# Side-chain requirements of a minibinder against a putative pyridoxamine 5'-phosphate oxidase domain

The surface covered by the binder consisted of a hydrophobic patch of β-strands, an exposed strand edge and a rim of polar and aromatic side chains. It belonged to a Chloroflexota protein annotated as containing a putative pyridoxamine 5'-phosphate oxidase domain. Nothing was assayed: all structures and effects on binding were computed predictions.

Target sequence: MLNRLRERLTDLLAHQNVCIFSANEPGGASGGGVWAVPVRYHSHGLAVDCLVPRWADASFYLEQNPQVLLIIRSSDGVPLRWLQYRGRAHILPAPDWPELLPKEDAQTPPETRYLAVRIQPTRIDLIDEAKGWGVLESLEF

Starting binder, 83 residues: NDLIITFYEGSLRIEYLDDIDEESPQRQQDAAVKIFEYYFLGDWKLMEEYIKLIEKNPDKSAKEYRELMKEFIEENAKRRRRH

Predicted complex (target, then binder):
């Protein structure tokens, strides 16, 4: 049972390459906030590496709170289904850029444009939009 | 449910103005869904176009990215109104 769910989630992650990356902002006097940016990612099993643009300054927020939530579309059909991918972020000091960014014509090195962030999952939920974002299946780590 | 959404340097910020627990998984999930629905309306190709716009424009200043994102959002809003 769990092996089949793990295999299915691995396959779903591998069939997509973009997600919404969100991280927490420290609260002030009234509450907190959420930062979100669309990013390209590459999966390794159930873990993913996100390419976060450096101008978004994510390192400041991730060092304070490494908890992240990724929204990943898992189907192209009807009903729409999504992965709610909760995990902890780790900034990669020496990313394998050729693997993350296959051949490109950019003149600037990728490390000057991107922060490579590896996410180790803590919980992945399969969500069905047609059921009011109801959880169909979950995998906890 | 008072909130402020800010576009700055190609990222989105949602600020909650209440005293509700900021570390709630539902709050973070709700924020990500709101951002997707508000600006992309479930069109995954628009998300891919957004990312490609960033990838095609390396070394832009913060001001230039703000203008690129503004123009992208305005153009997609026009397409959606044709529905």
């Amino acid at each position: 049972m769990l092996n089949r769910l793990r295999e299915r989630l691995t396959d779903l992650l591998a069939h997509q390459n973009v997600c919404i990356f969100s991280a927490n902002e420290p609260g002030g006097a009234s509450g907190g906030g959420v930062w979100a940016v669309p990013v390209r990612y590459h999966s390794h099993g159930l873990a993913v590496d996100c390419l976060v643009p450096r101008w978004a300054d994510a390192s400041f927020y991730l060092e304070q709170n490494p908890q992240v939530l990724l929204i990943i579309r898992s189907s192209d059909g009807v009903p729409l289904r999504w992965l709610q991918y909760r995990g902890r972020a780790h900034i990669l000091p020496a990313p394998d850029w050729p693997e993350l960014l296959p051949k490109e014509d950019a003149q600037t090195p990728p490390e000057t444009r991107y922060l490579a962030v590896r996410i180790q999952p803590t919980r992945i939920d399969l969500i069905d939009e047609a059921k009011g974002w109801g959880v169909l299946e979950s995998l906890e780590f | 449910n008072d909130l402020i959404i800010t576009f700055y340097e190609g990222s989105l910020r949602i600020e909650y103005l209440d005293d509700i627990d900021e570390e709630s998984p539902q709050r973070q999930q709700d924020a990500a869904v709101k951002i997707f629905e508000y600006y992309f309306l479930g069109d995954w190709k628009l998300m891919e176009e957004y990312i490609k716009l960033i990838e095609k424009n390396p070394d832009k200043s913060a001001k230039e990215y703000r203008e690129l994102m503004k123009e992208f959002i305005e153009e997609n809003a026009k397409r959606r109104r044709r529905h």

The binder paired its second strand with the target's strand edge and laid its first two helices across the patch. Each variant was made from, and compared with, the current lead, initially the starting design. Below, target residues are marked as such; all others belong to the binder.

## The hydrophobic patch and its margins

Phe40Trp + Ile51Asn underperformed the starting design in silico. The larger ring at position 40 left target Pro38 for target Ile20, Ile72 and Arg73. In helix 2, Ile51 had covered target Val18, Pro38, Val39 and Arg40, whereas asparagine kept only the first, suggesting that a small amide suited this largely nonpolar site poorly.

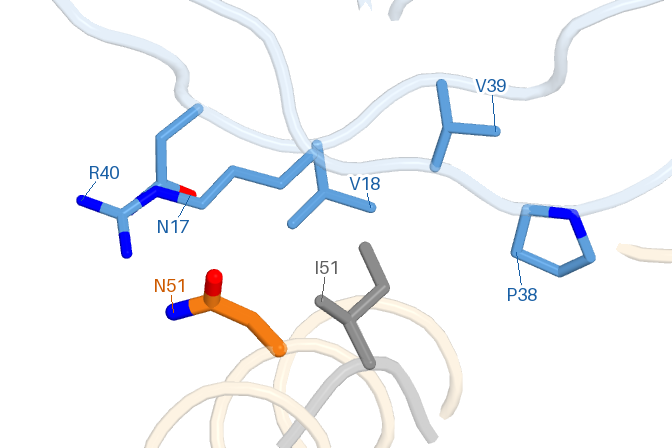
Ile51Asn near target Val18, Pro38, Val39 and Arg40, with the old side chain gray, the new one orange and target residues blue. Throughout, dashed lines are the polar contacts of just the one model drawn; the description keeps to bonds found in a majority of the models.

Tyr16Asn + Asp59Glu was predicted to bind far worse, and could not be placed reliably on the target. Tyr16, in strand 2, had only grazed the surface, while the loop residue Asp59 had hydrogen-bonded to target Thr108. Without a dependable structure, the cause remained open.

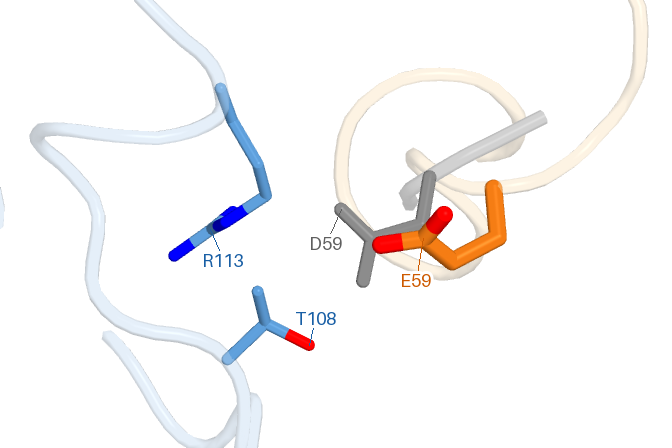
Asp59Glu with target Thr108 and Arg113.

Glu22Leu + Phe36Gln performed about as well as the current lead in silico. Leu22 brought a previously unengaged loop position against target Gly32. In helix 1, Gln36 kept the phenylalanine's contact with target Trp82 but lost target Ile20, which Trp44 picked up, possibly in compensation.

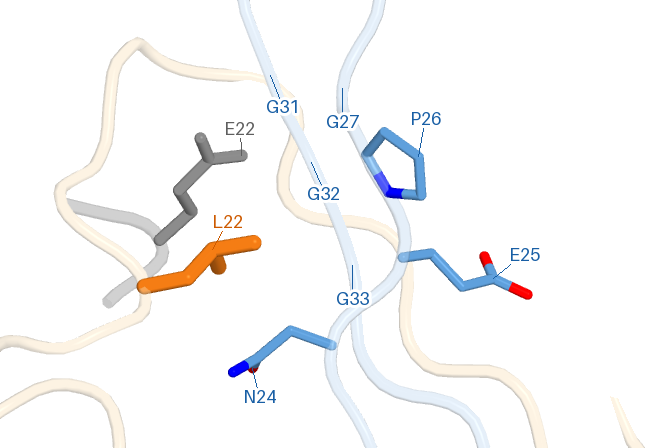
Glu22Leu near target Glu25 and Gly31 to Gly33.

Asp19Glu + Val33Ser left predicted binding essentially unchanged. Neither acid at loop position 19 engaged the target steadily. Serine gave up the contact of Val33 with target Trp133, which therefore appeared dispensable.

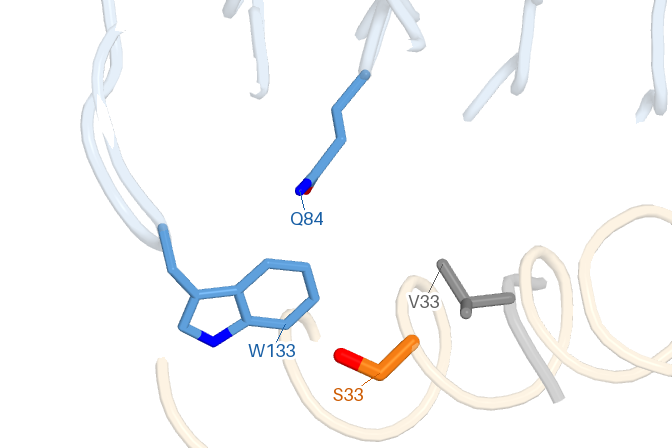
Val33Ser with target Gln84 and Trp133.

## The strand edge and the helical faces

Ser11Trp + Gln29Leu outperformed the current lead by a wide margin in silico and replaced it. In strand 2, Ser11 had touched only target Trp35; the indole also reached target Val37 and Trp55. In helix 1, Leu29 retained the contact with target Gln84 and added target Leu69 and Ile71. Both changes plausibly buried more nonpolar surface, although their contributions were not separated. Tyr16 also gained a backbone hydrogen bond to target Gly31.

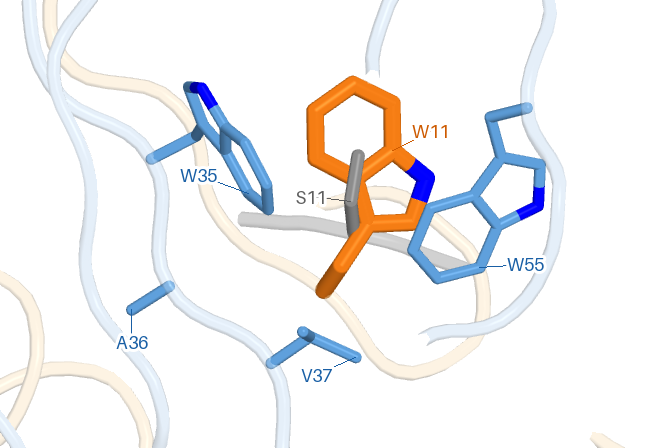
Ser11Trp with target Trp35, Val37 and Trp55.

Trp44Glu + Glu55Val, both in helix 2, was predicted to bind much worse. Trp44 had lain against target Val18, Cys19, Ile20, Ile72, Arg73 and Trp82; glutamate kept only the arginine, with which it formed a salt bridge. Val55, meanwhile, lost the salt bridge to target Arg40. The new ion pair was probably a poor exchange for these losses.

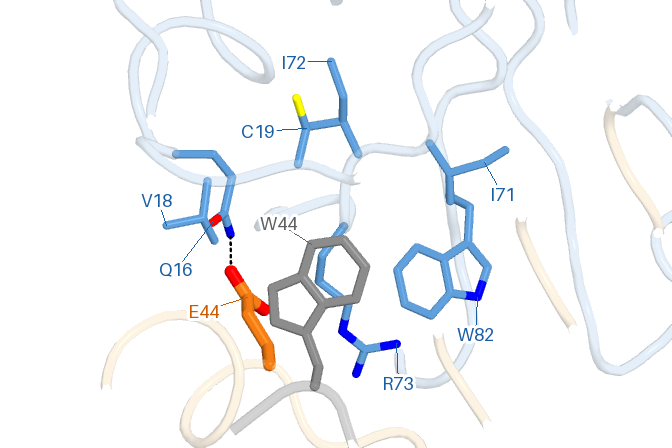
Trp44Glu among target Val18, Cys19, Ile72, Arg73 and Trp82.

Ala32Phe + Glu55Arg underperformed severely in silico, yielding no trustworthy binding arrangement. Ala32, in helix 1, had sat against target Ile20 and Ile71, where a phenyl ring may not have fitted. Arg55 put a positive charge where glutamate had paired with target Arg40. Either could have been responsible.

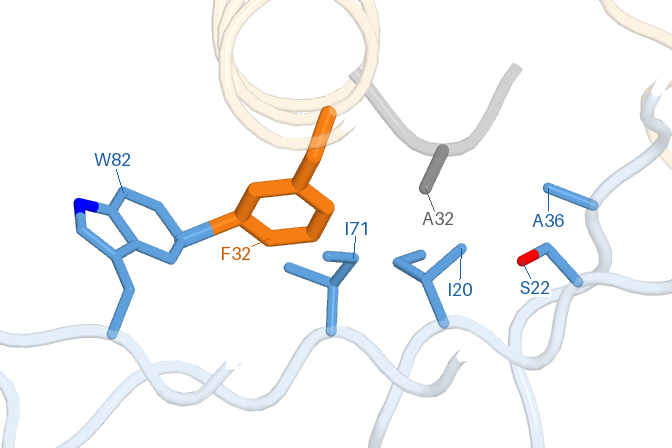
Ala32Phe with target Ile20, Ser22 and Ile71.

For Phe40Trp + Asp59Asn, predicted binding was far worse. This time Trp40 stayed on target Pro38, as phenylalanine had. In the current lead, Asp59 packed against target Ala106 and Gln107 and hydrogen-bonded to the backbone of target Gln107 and Thr108. Asparagine retained only a hydrogen bond to the threonine, perhaps because a carboxylate accepts backbone NH groups better than an amide does.

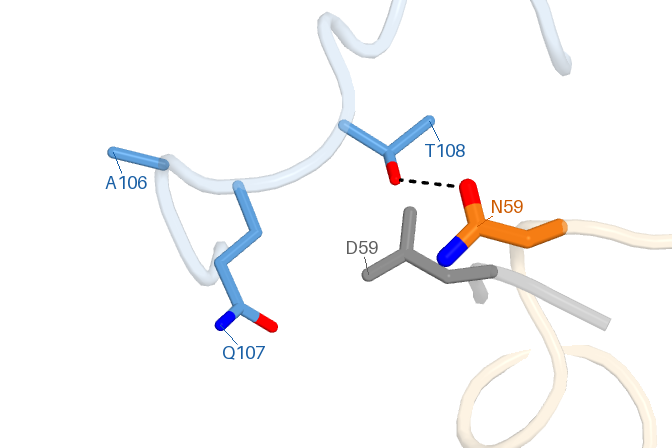
Asp59Asn with target Ala106, Gln107 and Thr108.

## The rim and the adjoining core

Asp30Glu + Tyr65Arg was predicted to bind better and became the current lead. Position 30, in helix 1, made no lasting contact with either acid. In helix 3, Tyr65 had no longer been engaging the target, whereas Arg65 packed against target Trp55, possibly through a cation–π interaction. Trp11 also gained a hydrogen bond to that tryptophan's backbone and a contact with target Ala58.

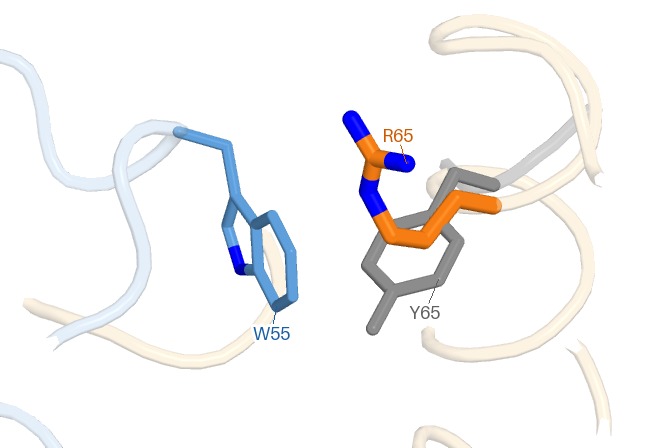
Tyr65Arg beside target Trp55.

Pro25Glu + Gln28Ser, both in helix 1, greatly underperformed in silico, and the binder shifted on the target. Pro25 had rested on target Arg86, which glutamate hardly reached. Gln28 had hydrogen-bonded to target Ser22, Asn24 and Gln67 while packing against target Ala23, Val68 and Leu69. Serine maintained none of this network, presumably being too short.

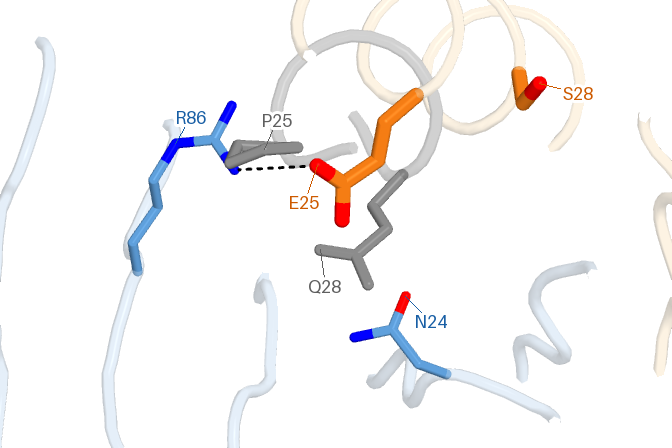
Pro25Glu + Gln28Ser near target Asn24 and Arg86, with the old binder superimposed on the new pose.

Asp18Glu + Met47Phe was predicted to bind substantially worse. The loop at position 18 lost its backbone hydrogen bond to target Gly31. In helix 2, Phe47 kept the methionine's contacts with target Cys19, Ile20 and Pro38 and added target Val18. Because Trp11 and Ile14 also lost contacts, the rigid ring or the altered loop may have unsettled the neighbouring strand.

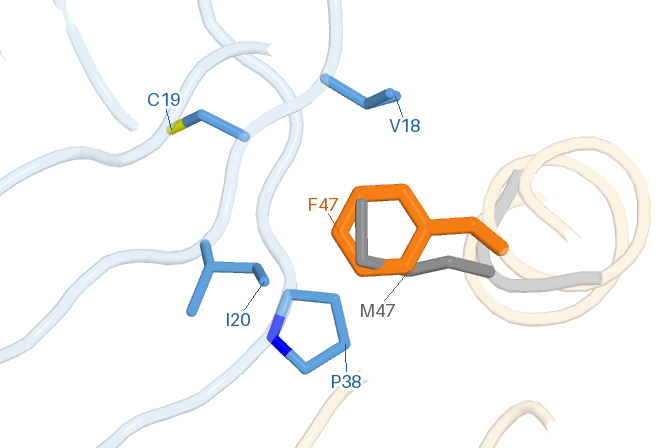
Met47Phe with target Val18, Cys19, Ile20 and Pro38.

With Gly10Lys + Ile54Glu, the binder fell far below the current lead in silico. Lys10, replacing a loop glycine that scarcely met the target, formed a salt bridge with target Asp57. In helix 2, Glu54 touched target Pro53 and exchanged the isoleucine's packing on target Trp55 for a hydrogen bond. These polar gains apparently did not offset the lost nonpolar cover and the broken bond from Trp11 to that residue's backbone.

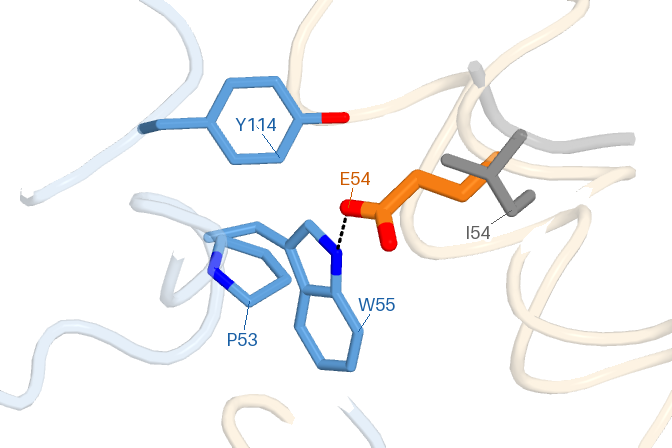
Ile54Glu with target Pro53, Trp55 and Tyr114.

## The paired strand and flanking contacts

Arg13Ser + Leu29Ile was predicted to bind far worse. Shortening position 13, in strand 2, removed a salt bridge with target Glu25. Ile29 still touched target Leu69 and Gln84 but missed target Ile71, suggesting that side-chain shape mattered there as well as hydrophobicity. The individual costs were unresolved.

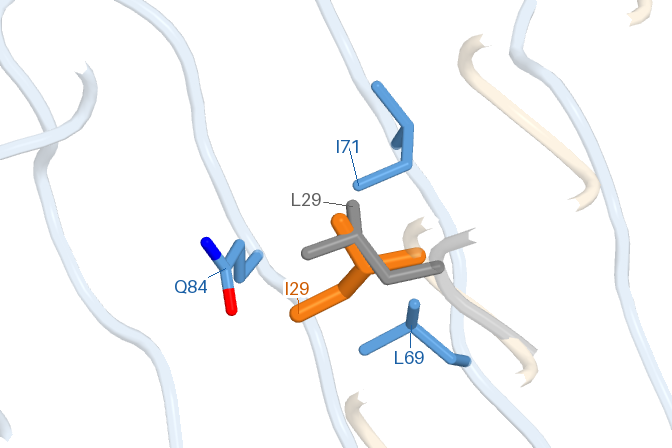
Leu29Ile with target Leu69, Ile71 and Gln84.

Gly10Lys + Asp21Ala underperformed in silico. Here Lys10 found no steady partner, and loop position 21 had none before or after. Hydrogen bonds from Trp11 to target Trp55 and from Tyr16 to target Gly31 disappeared, as in the earlier Lys10 variant. Local contacts did not explain the result, though glycine may have allowed a turn that positioned the strand.

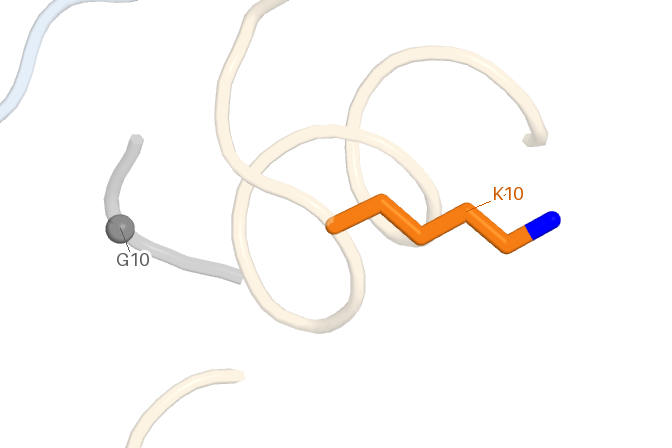
Gly10Lys, with the old binder superimposed on the new pose and no target residue close enough to draw.

Predicted binding was much worse for Glu15Pro + Leu17Asn. Proline removed the like-charge proximity of Glu15 to target Glu25, and Asn17 lost the leucine's faint contact with target Ser30. Proline lacks a backbone NH and may have distorted strand 2, consistent with Tyr16 losing its bond to target Gly31.

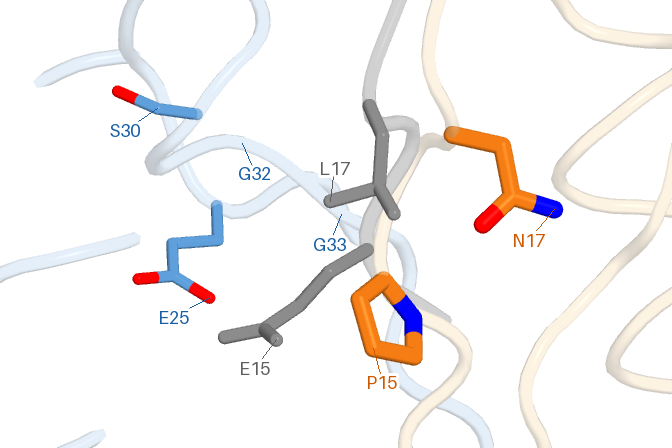
Glu15Pro + Leu17Asn near target Glu25, Ser30, Gly32 and Gly33.

Leu29Glu + Pro58Leu underperformed by a large margin in silico. Glu29 formed a salt bridge with target Arg86 but abandoned target Leu69 and Ile71, so that, like glutamine and isoleucine, it covered less than leucine. In the loop, Leu58 kept target Arg113 and added target Tyr114, but lost the proline's packing on target Ala106 and backbone bond to target Thr108.

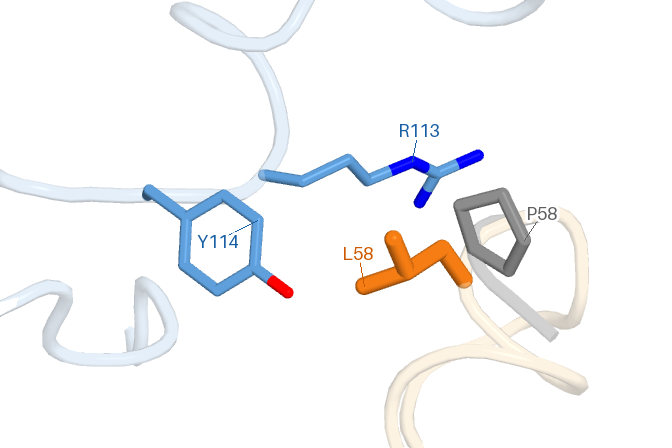
Pro58Leu near target Arg113 and Tyr114, with the old binder superimposed on the new pose.

Leu12Ala + Glu48Leu was predicted to bind worse. Ala12 preserved the strand's backbone hydrogen bond to target Ala36, and Leu48, in helix 2, packed on target Val18, which glutamate had only brushed. Leu29 lost target Gln84 and Trp44 lost target Gln16, but the contacts at the changed positions offered no explanation.

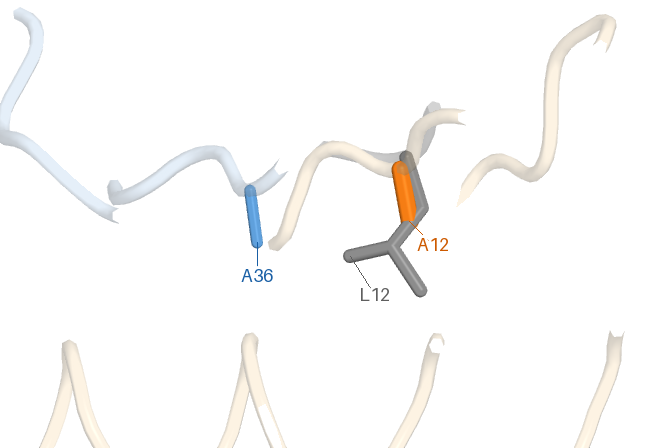
Leu12Ala beside target Ala36.

## The interface as a whole

The best design carried Ser11Trp + Gln29Leu + Asp30Glu + Tyr65Arg. It far outperformed the starting design in silico, and its interface was predicted with confidence.

Final binder: NDLIITFYEGWLRIEYLDDIDEESPQRQLEAAVKIFEYYFLGDWKLMEEYIKLIEKNPDKSAKERRELMKEFIEENAKRRRRH

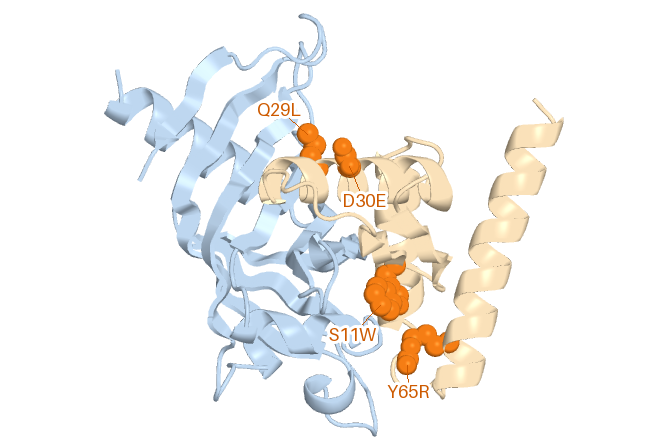
The final complex, with the target pale blue, the binder pale orange and side chains differing from the start as orange spheres.

Since changes always came in pairs, preferences at single positions remained inferences. The predictions favored a binder strand paired with the target backbone between Gly31 and Ala36, carrying a large aromatic at position 11 and an arginine at 13 facing target Glu25. On the hydrophobic patch they favored leucine at 29, a small residue at 32, tryptophan at 44, methionine at 47 and isoleucine at 51. Target Trp55 was best served by nonpolar packing from Ile54, together with Arg65. The favored polar anchors were Gln28 near target Ser22 and Asn24, Glu55 against target Arg40, and Asp59, preceded by Pro58, against the loop around target Thr108.

Positions 19, 22, 33 and 36 appeared tolerant of the changes tried. The predictions argued against trading nonpolar packing for new salt bridges, enlarging side chains at 32, 40 or 47, replacing Gly10 with lysine, and introducing proline into the paired strand.